Q: How does a small protein hold a surface that is greasy in the middle and charged at the edges? That is the problem posed by this site on the plasmid pRiA4b Orf3-like domain-containing protein from Flavobacteriales. Its strands present aromatic and aliphatic side chains, while the loops around them mix more aromatics with polar groups, acids and a lysine. The binder is an 80-residue minibinder built from helices.
Target sequence: MIYRIRVVLDFKEDVIRDLEIDQNASFEDLHFTILKHFGLDNKELASFFISDENWTQGEEIFLQNYDENLNQMMMKNISLKSLSTRSMNYLYVYDYLKLWTFFIEIVEESKKILGENYPKKIYEYGSVPNEPPKKTFNSNLKNDDSEFNLDDEDDFLDFY
Starting binder sequence: SALRRYFEENAGQLDPRLREEVRRLLRESEEEDYDPEEAAARADAIWAEIKAADVSPEMKRAMQFLLTRPDLAVYLESLR

A: The binder has to cover the greasy part with nonpolar side chains of the right size, and offer charge or hydrogen bonds only where the target can answer them. Everything here is computed, not measured: the structures are predictions, and each verdict comes from a structure prediction model's interface score, not from an assay. The starting design is the first incumbent, and the model settles on no reliable pose for it.

Q: The first design carries R69L, on the binder's last helix. What does it do?

A: R69L is less likely to bind than the incumbent, by the model, so R69 stays. The mutation trades a positive, hydrogen-bonding side chain for a nonpolar one. Neither design has a dependable pose, so no contact explains the drop; lost charge is a possible reason, no more.

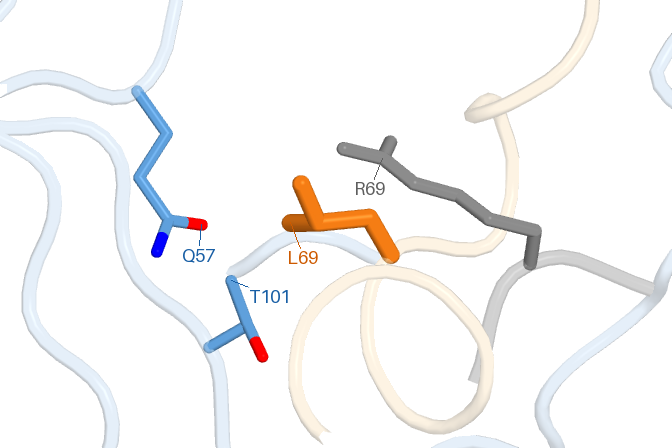
R69L with the old binder laid onto the new pose: old side chain gray, new one orange, target residues Q57 and T101 blue. Dashes in these pictures mark polar contacts in a single prediction; only those that persist from model to model count as bonds in the text.

Q: And R61Y, two helical turns earlier?

A: R61Y scores below the incumbent and is not carried forward. An aromatic ring replaces a long, positive side chain. The site has aromatics a tyrosine might stack on, but no trustworthy contact shows it doing so, and the cause stays open.

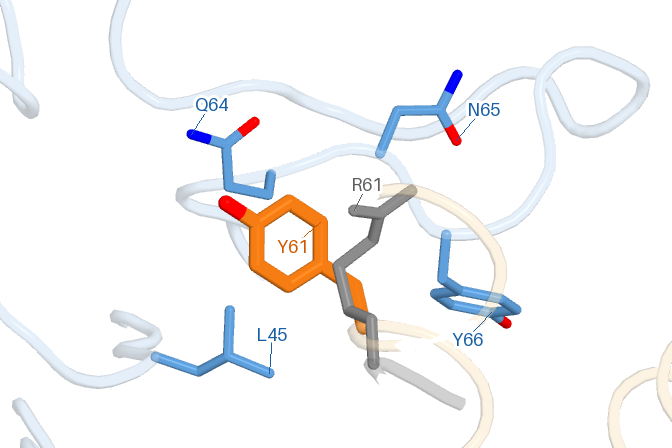
R61Y, drawn with target residues L45, Q64, N65 and Y66.

Q: L76A trims a side chain near the end of the same helix. How does it fare?

A: L76A is predicted to impair binding, and the incumbent keeps L76. Alanine is still nonpolar but much smaller, so it can cover less greasy surface. That is a plausible reason, though without a reliable pose before or after it cannot be traced to a particular neighbor.

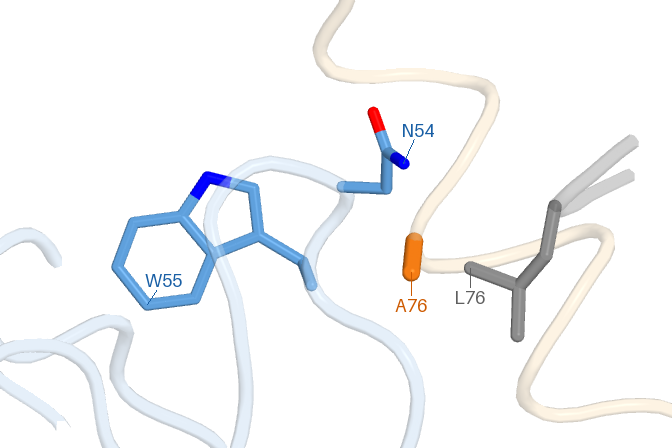
L76A with the old binder laid onto the new pose, near target residues N54 and W55.

Q: What about L79N, one turn further along?

A: L79N is predicted to destabilize the complex relative to the incumbent, so L79 remains. Asparagine is polar where leucine is greasy, a poor exchange if this position faces a nonpolar patch. The poses are too uncertain to say that it does.

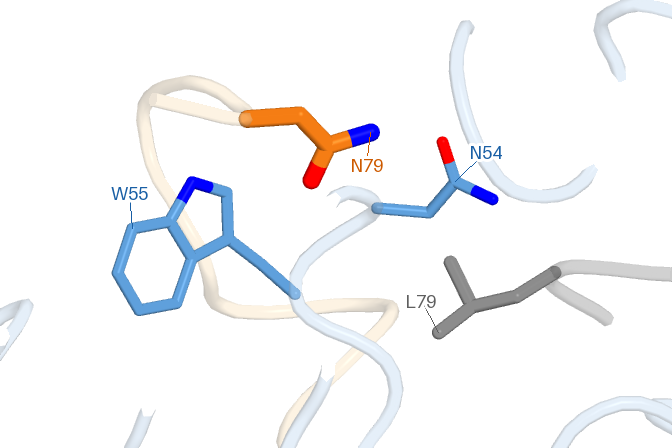
L79N with the old binder laid onto the new pose, near target residues N54 and W55.

Q: The next design changes both leucines at once: L76Q and L79M.

A: Together they score below the incumbent, and neither is kept. L76Q introduces a polar amide, while L79M stays nonpolar but is more flexible. The polar change looks the more suspect on chemistry alone, but the pair was tested as a unit and no firm contacts separate the two.

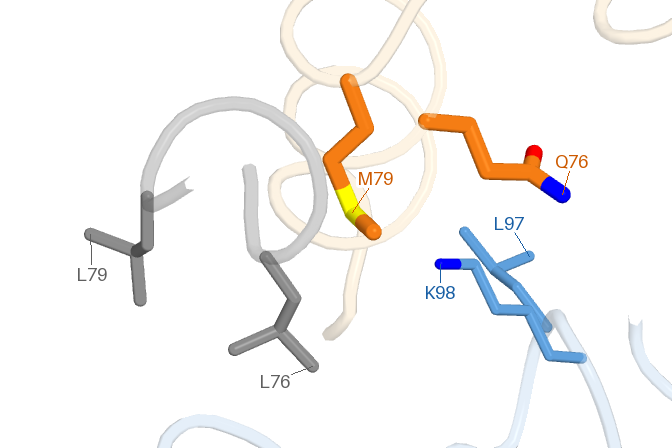
L76Q and L79M with the old binder laid onto the new pose, near target residues L97 and K98.

Q: E31L, in a loop, comes together with L76A. Does the combination behave differently?

A: No: this design too is less likely to bind than the incumbent, by the model. L76A already scored below on its own, and adding E31L, which swaps an acid for a greasy side chain, does not rescue it. What E31L does by itself is unknown, and the unsettled poses offer no explanation.

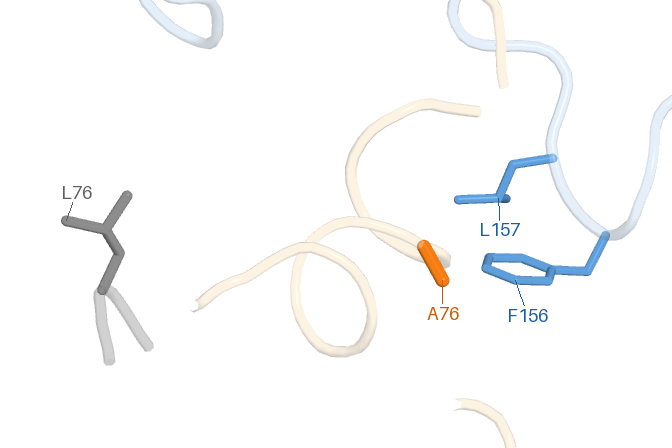
The L76A site of the E31L, L76A design, with the old binder laid onto the new pose, near target residues F156 and L157.

Q: Now Q64F, on the last helix.

A: Q64F is predicted to impair binding, so Q64 stays. Phenylalanine is larger and gives up glutamine's hydrogen-bonding ability. Its ring might have been expected to suit an aromatic-rich site, yet the prediction goes the other way, and no dependable contact says why.

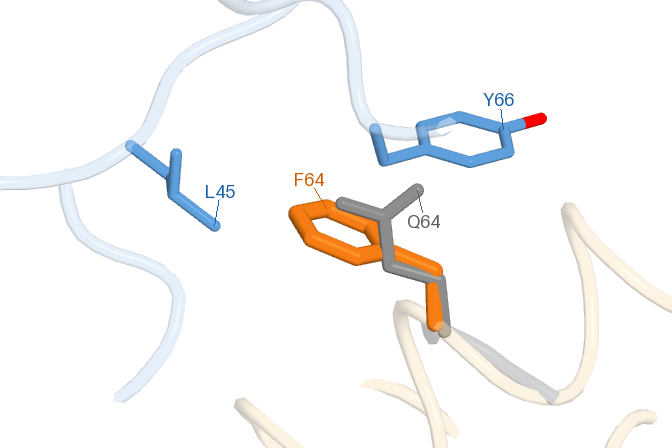
Q64F with the old binder laid onto the new pose, near target residues L45 and Y66.

Q: The next design pairs E38D, on the third helix, with L72I, on the last.

A: This pair is predicted to stabilize the complex by a large margin, and both mutations enter the new incumbent. I72 now packs against the target's Y96 and L99, in a pose the model holds with confidence. D38 keeps its negative charge on a shorter side chain and has no steady contact with the target. Isoleucine's branched shape may fit this greasy spot better than leucine's, but the two mutations arrived together, so neither can be given the credit.

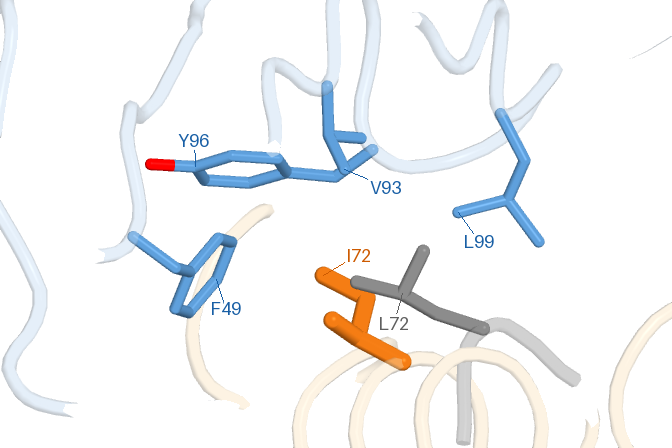
L72I, with target residues F49, V93, Y96 and L99.

Q: S1V sits at the binder's very first residue. Does it matter there?

A: By the model it does: S1V scores far below the incumbent and is dropped. S1 only grazes the target's Y160, and with V1 the confident pose disappears. Losing so slight a contact doesn't account for so large a fall, and the contacts offer no better reason.

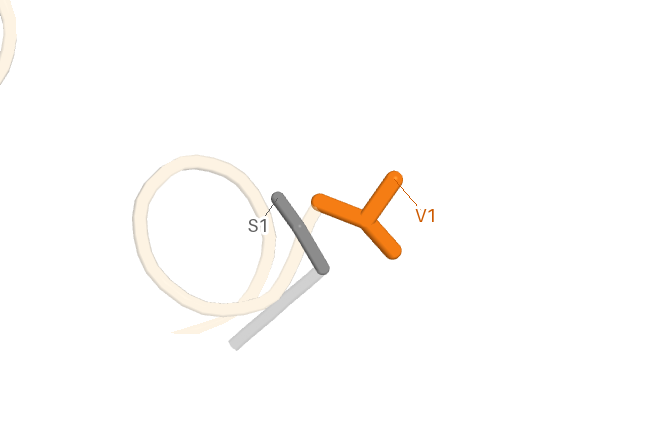
S1V at the start of the binder, where no target residue is close enough to be drawn.

Q: F65W and T68L both enlarge side chains on the last helix.

A: The pair is far less likely to bind, by the model, and the incumbent keeps F65 and T68. There, F65 packs against the target's L45, F62, Y66 and Y96, while T68 rests on Y96 and L97. With both mutations the reliable pose is lost. Extra bulk may not fit between these neighbors, though the design cannot show which change does the harm.

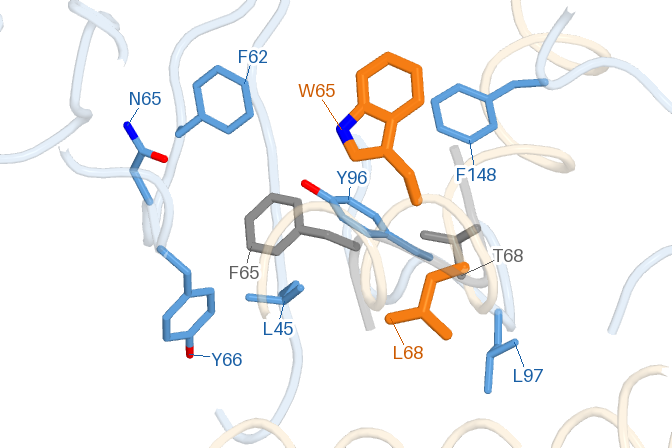
F65W and T68L, with target residues L45, F62, N65, Y66, Y96, L97 and F148.

Q: D44R reverses a charge on the third helix.

A: D44R is predicted to improve binding, and it joins E38D and L72I in the incumbent. D44 lightly touches the target's L97; R44 lightly touches F137 instead. The binder also shifts: A2 gains L70, Q64 gains L97 and I72 gains F49, while P36 loses F137 and both Q64 and F65 lose L45. The target is rich in acids, so a positive charge may suit it better than a negative one, although R44 forms no salt bridge here.

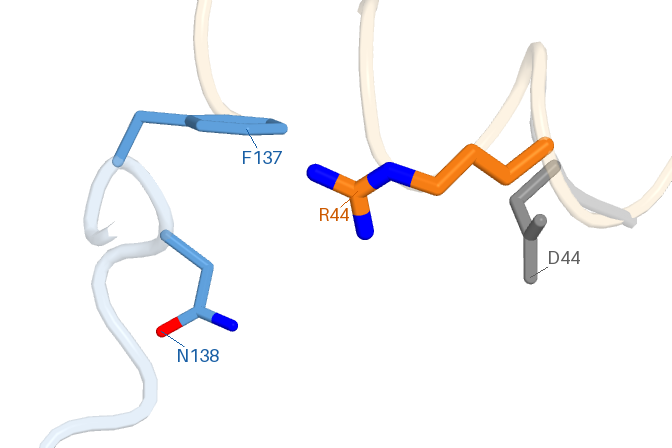
D44R with the old binder laid onto the new pose, near target residues F137 and N138.

Q: D71L removes an acid from the last helix.

A: D71L scores above the incumbent and is carried forward. Both D71 and L71 make only light contact with the target's F137, but a nonpolar side chain is probably a better neighbor for that ring than a charged one. The pose moves again: P36 and E37 now pack on F137, and R44 on L97, while A2 loses L70 and Q64 loses L97.

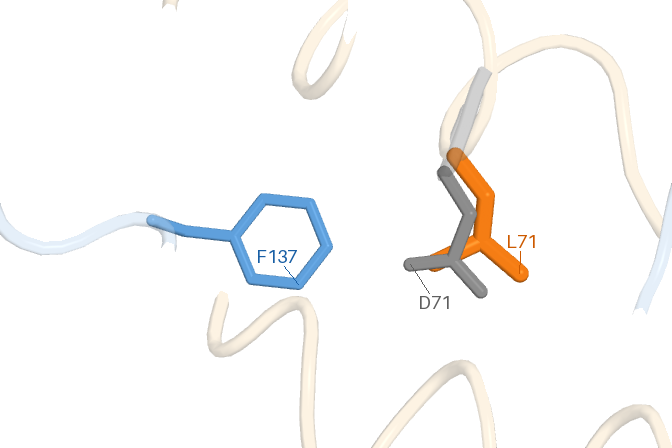
D71L beside target residue F137.

Q: A73N and R80Q come next, as a pair.

A: They leave the score about where it was, so the incumbent stands. A73 just brushes the target's Q57, while N73 hydrogen-bonds to it. R80 packs on T56, and Q80 does so too, adding a hydrogen bond. S78 also gains a hydrogen bond to the backbone of T136. Three new hydrogen bonds bring no predicted gain, perhaps because polar groups give up water to form them.

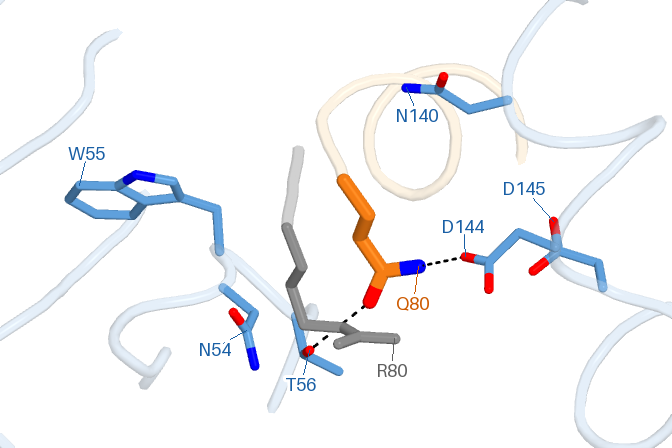
R80Q from the A73N, R80Q design, with target residues N54, W55, T56, N140, D144 and D145.

Q: And R61S with L79Q?

A: This design is predicted to destabilize the complex severely, and both original residues stay. In the incumbent, R61 lightly touches the target's Q64, N65 and Y66, while L79 packs on F103. The confident pose vanishes with the mutations. Glutamine is a poorer match than leucine for an aromatic ring, which may contribute, but R61S could also share the blame.

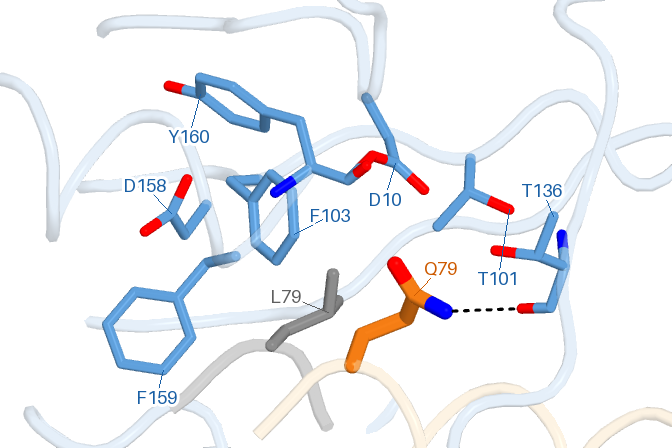
L79Q from the R61S, L79Q design, with target residues D10, T101, F103, T136, D158, F159 and Y160.

Q: F65L and Y75K each remove an aromatic ring.

A: Together they are less likely to bind than the incumbent, by the model. L65 keeps F62, N65, Y66 and Y96 on the target but loses L45. Y75 hydrogen-bonds to D10 and K135 and packs on L99, T101, K135 and F137; K75 forms a salt bridge with D10 but keeps only L99 and T101. As the pose shifts, L79 gains D10 and L91. The likely reason is that one salt bridge does not repay the lost aromatic contact, though the two mutations are not separated.

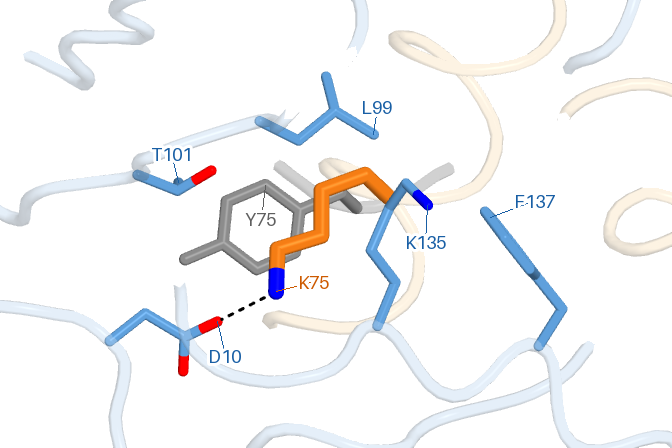
Y75K from the F65L, Y75K design, with target residues D10, L99, T101, K135 and F137.

Q: T68G strips a side chain away entirely.

A: T68G scores about level with the incumbent, which is retained. T68 packs on the target's Y96 and L97; G68 merely skims them. The pose adjusts, with R61 gaining L45, L76 gaining L91 and Y75 losing L99. Those gains may offset the loss, which would make the threonine's own contribution small.

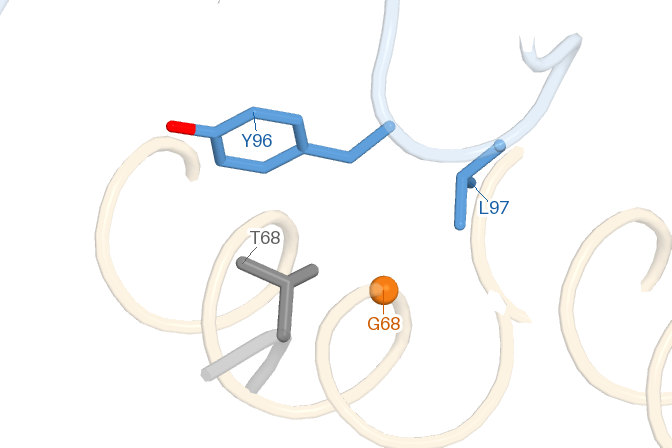
T68G, with target residues Y96 and L97.

Q: R80Q returns, this time alone.

A: Again there is no real change in predicted binding, and R80 stays. Both side chains pack on the target's T56, so the positive charge seems to add little here. Since R80Q is neutral both alone and beside A73N, A73N shows no clear effect either.

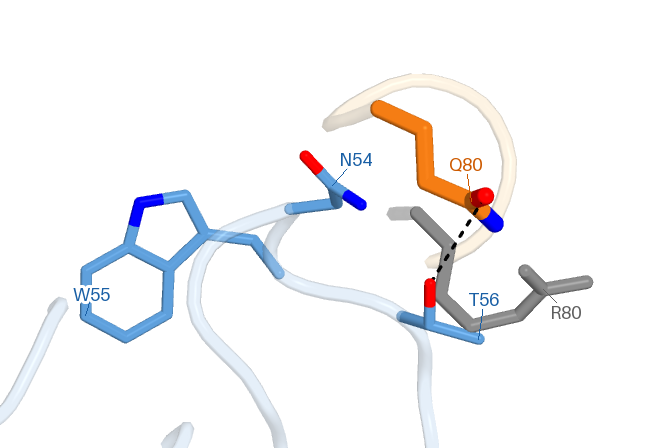
R80Q alone, with target residues N54, W55 and T56.

Q: Last, L71W puts a large aromatic where D71L had placed a leucine.

A: L71W is predicted to impair binding badly, and L71 stays. W71 packs on the target's L99 and F137, more than L71's light touch on F137, and I72 gains L99; R80 loses T56. The contacts mostly grow, so they don't explain the fall. Tryptophan's bulk may strain the fit.

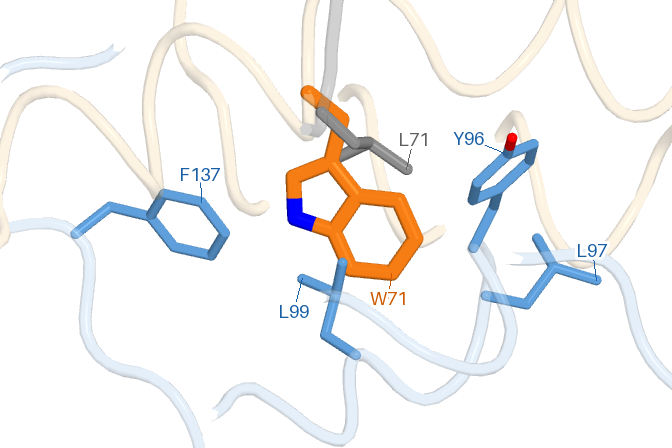
L71W, with target residues Y96, L97, L99 and F137.

Q: Which design ends up best, and what does this target want from a binder?

A: The best is the starting design plus E38D, D44R, D71L and L72I, predicted to bind far better than the start.
Final binder sequence: SALRRYFEENAGQLDPRLREEVRRLLRESEEEDYDPEDAAARARAIWAEIKAADVSPEMKRAMQFLLTRPLIAVYLESLR

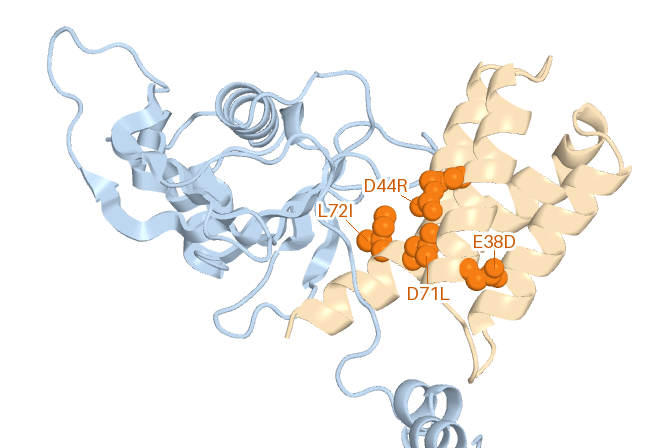
The whole final complex, target pale blue and binder pale orange, with the side chains that differ from the start as orange spheres.

A: The last helix carries most of the predicted interface. The predictions favor nonpolar side chains along its greasy face: I72 against F49 and Y96, L76 against F49 and Q57, L79 against F103. Shortening L76 to alanine or making L79 polar as asparagine scores lower, though both were tried before there was a reliable pose. F65, set among L45, F62, N65, Y66 and Y96, and Y75, which pairs ring contacts with hydrogen bonds to D10 and K135, look worth keeping, but their replacements were only tested in pairs.

Charge needs a partner. R69 forms a salt bridge with E60 in the final pose, which fits the lower score of R69L. Arginine is favored over aspartate at 44, and leucine over aspartate at 71, near F137.

Bigger is not safer: L71W and Q64F both score lower, as does F65W with T68L. Position 68 tolerates glycine and position 80 glutamine, so neither seems to drive binding in the model. New hydrogen bonds at the rim are no promise of a gain, and S1V is a warning that even a residue at the edge can upset the predicted pose for reasons the contacts don't reveal.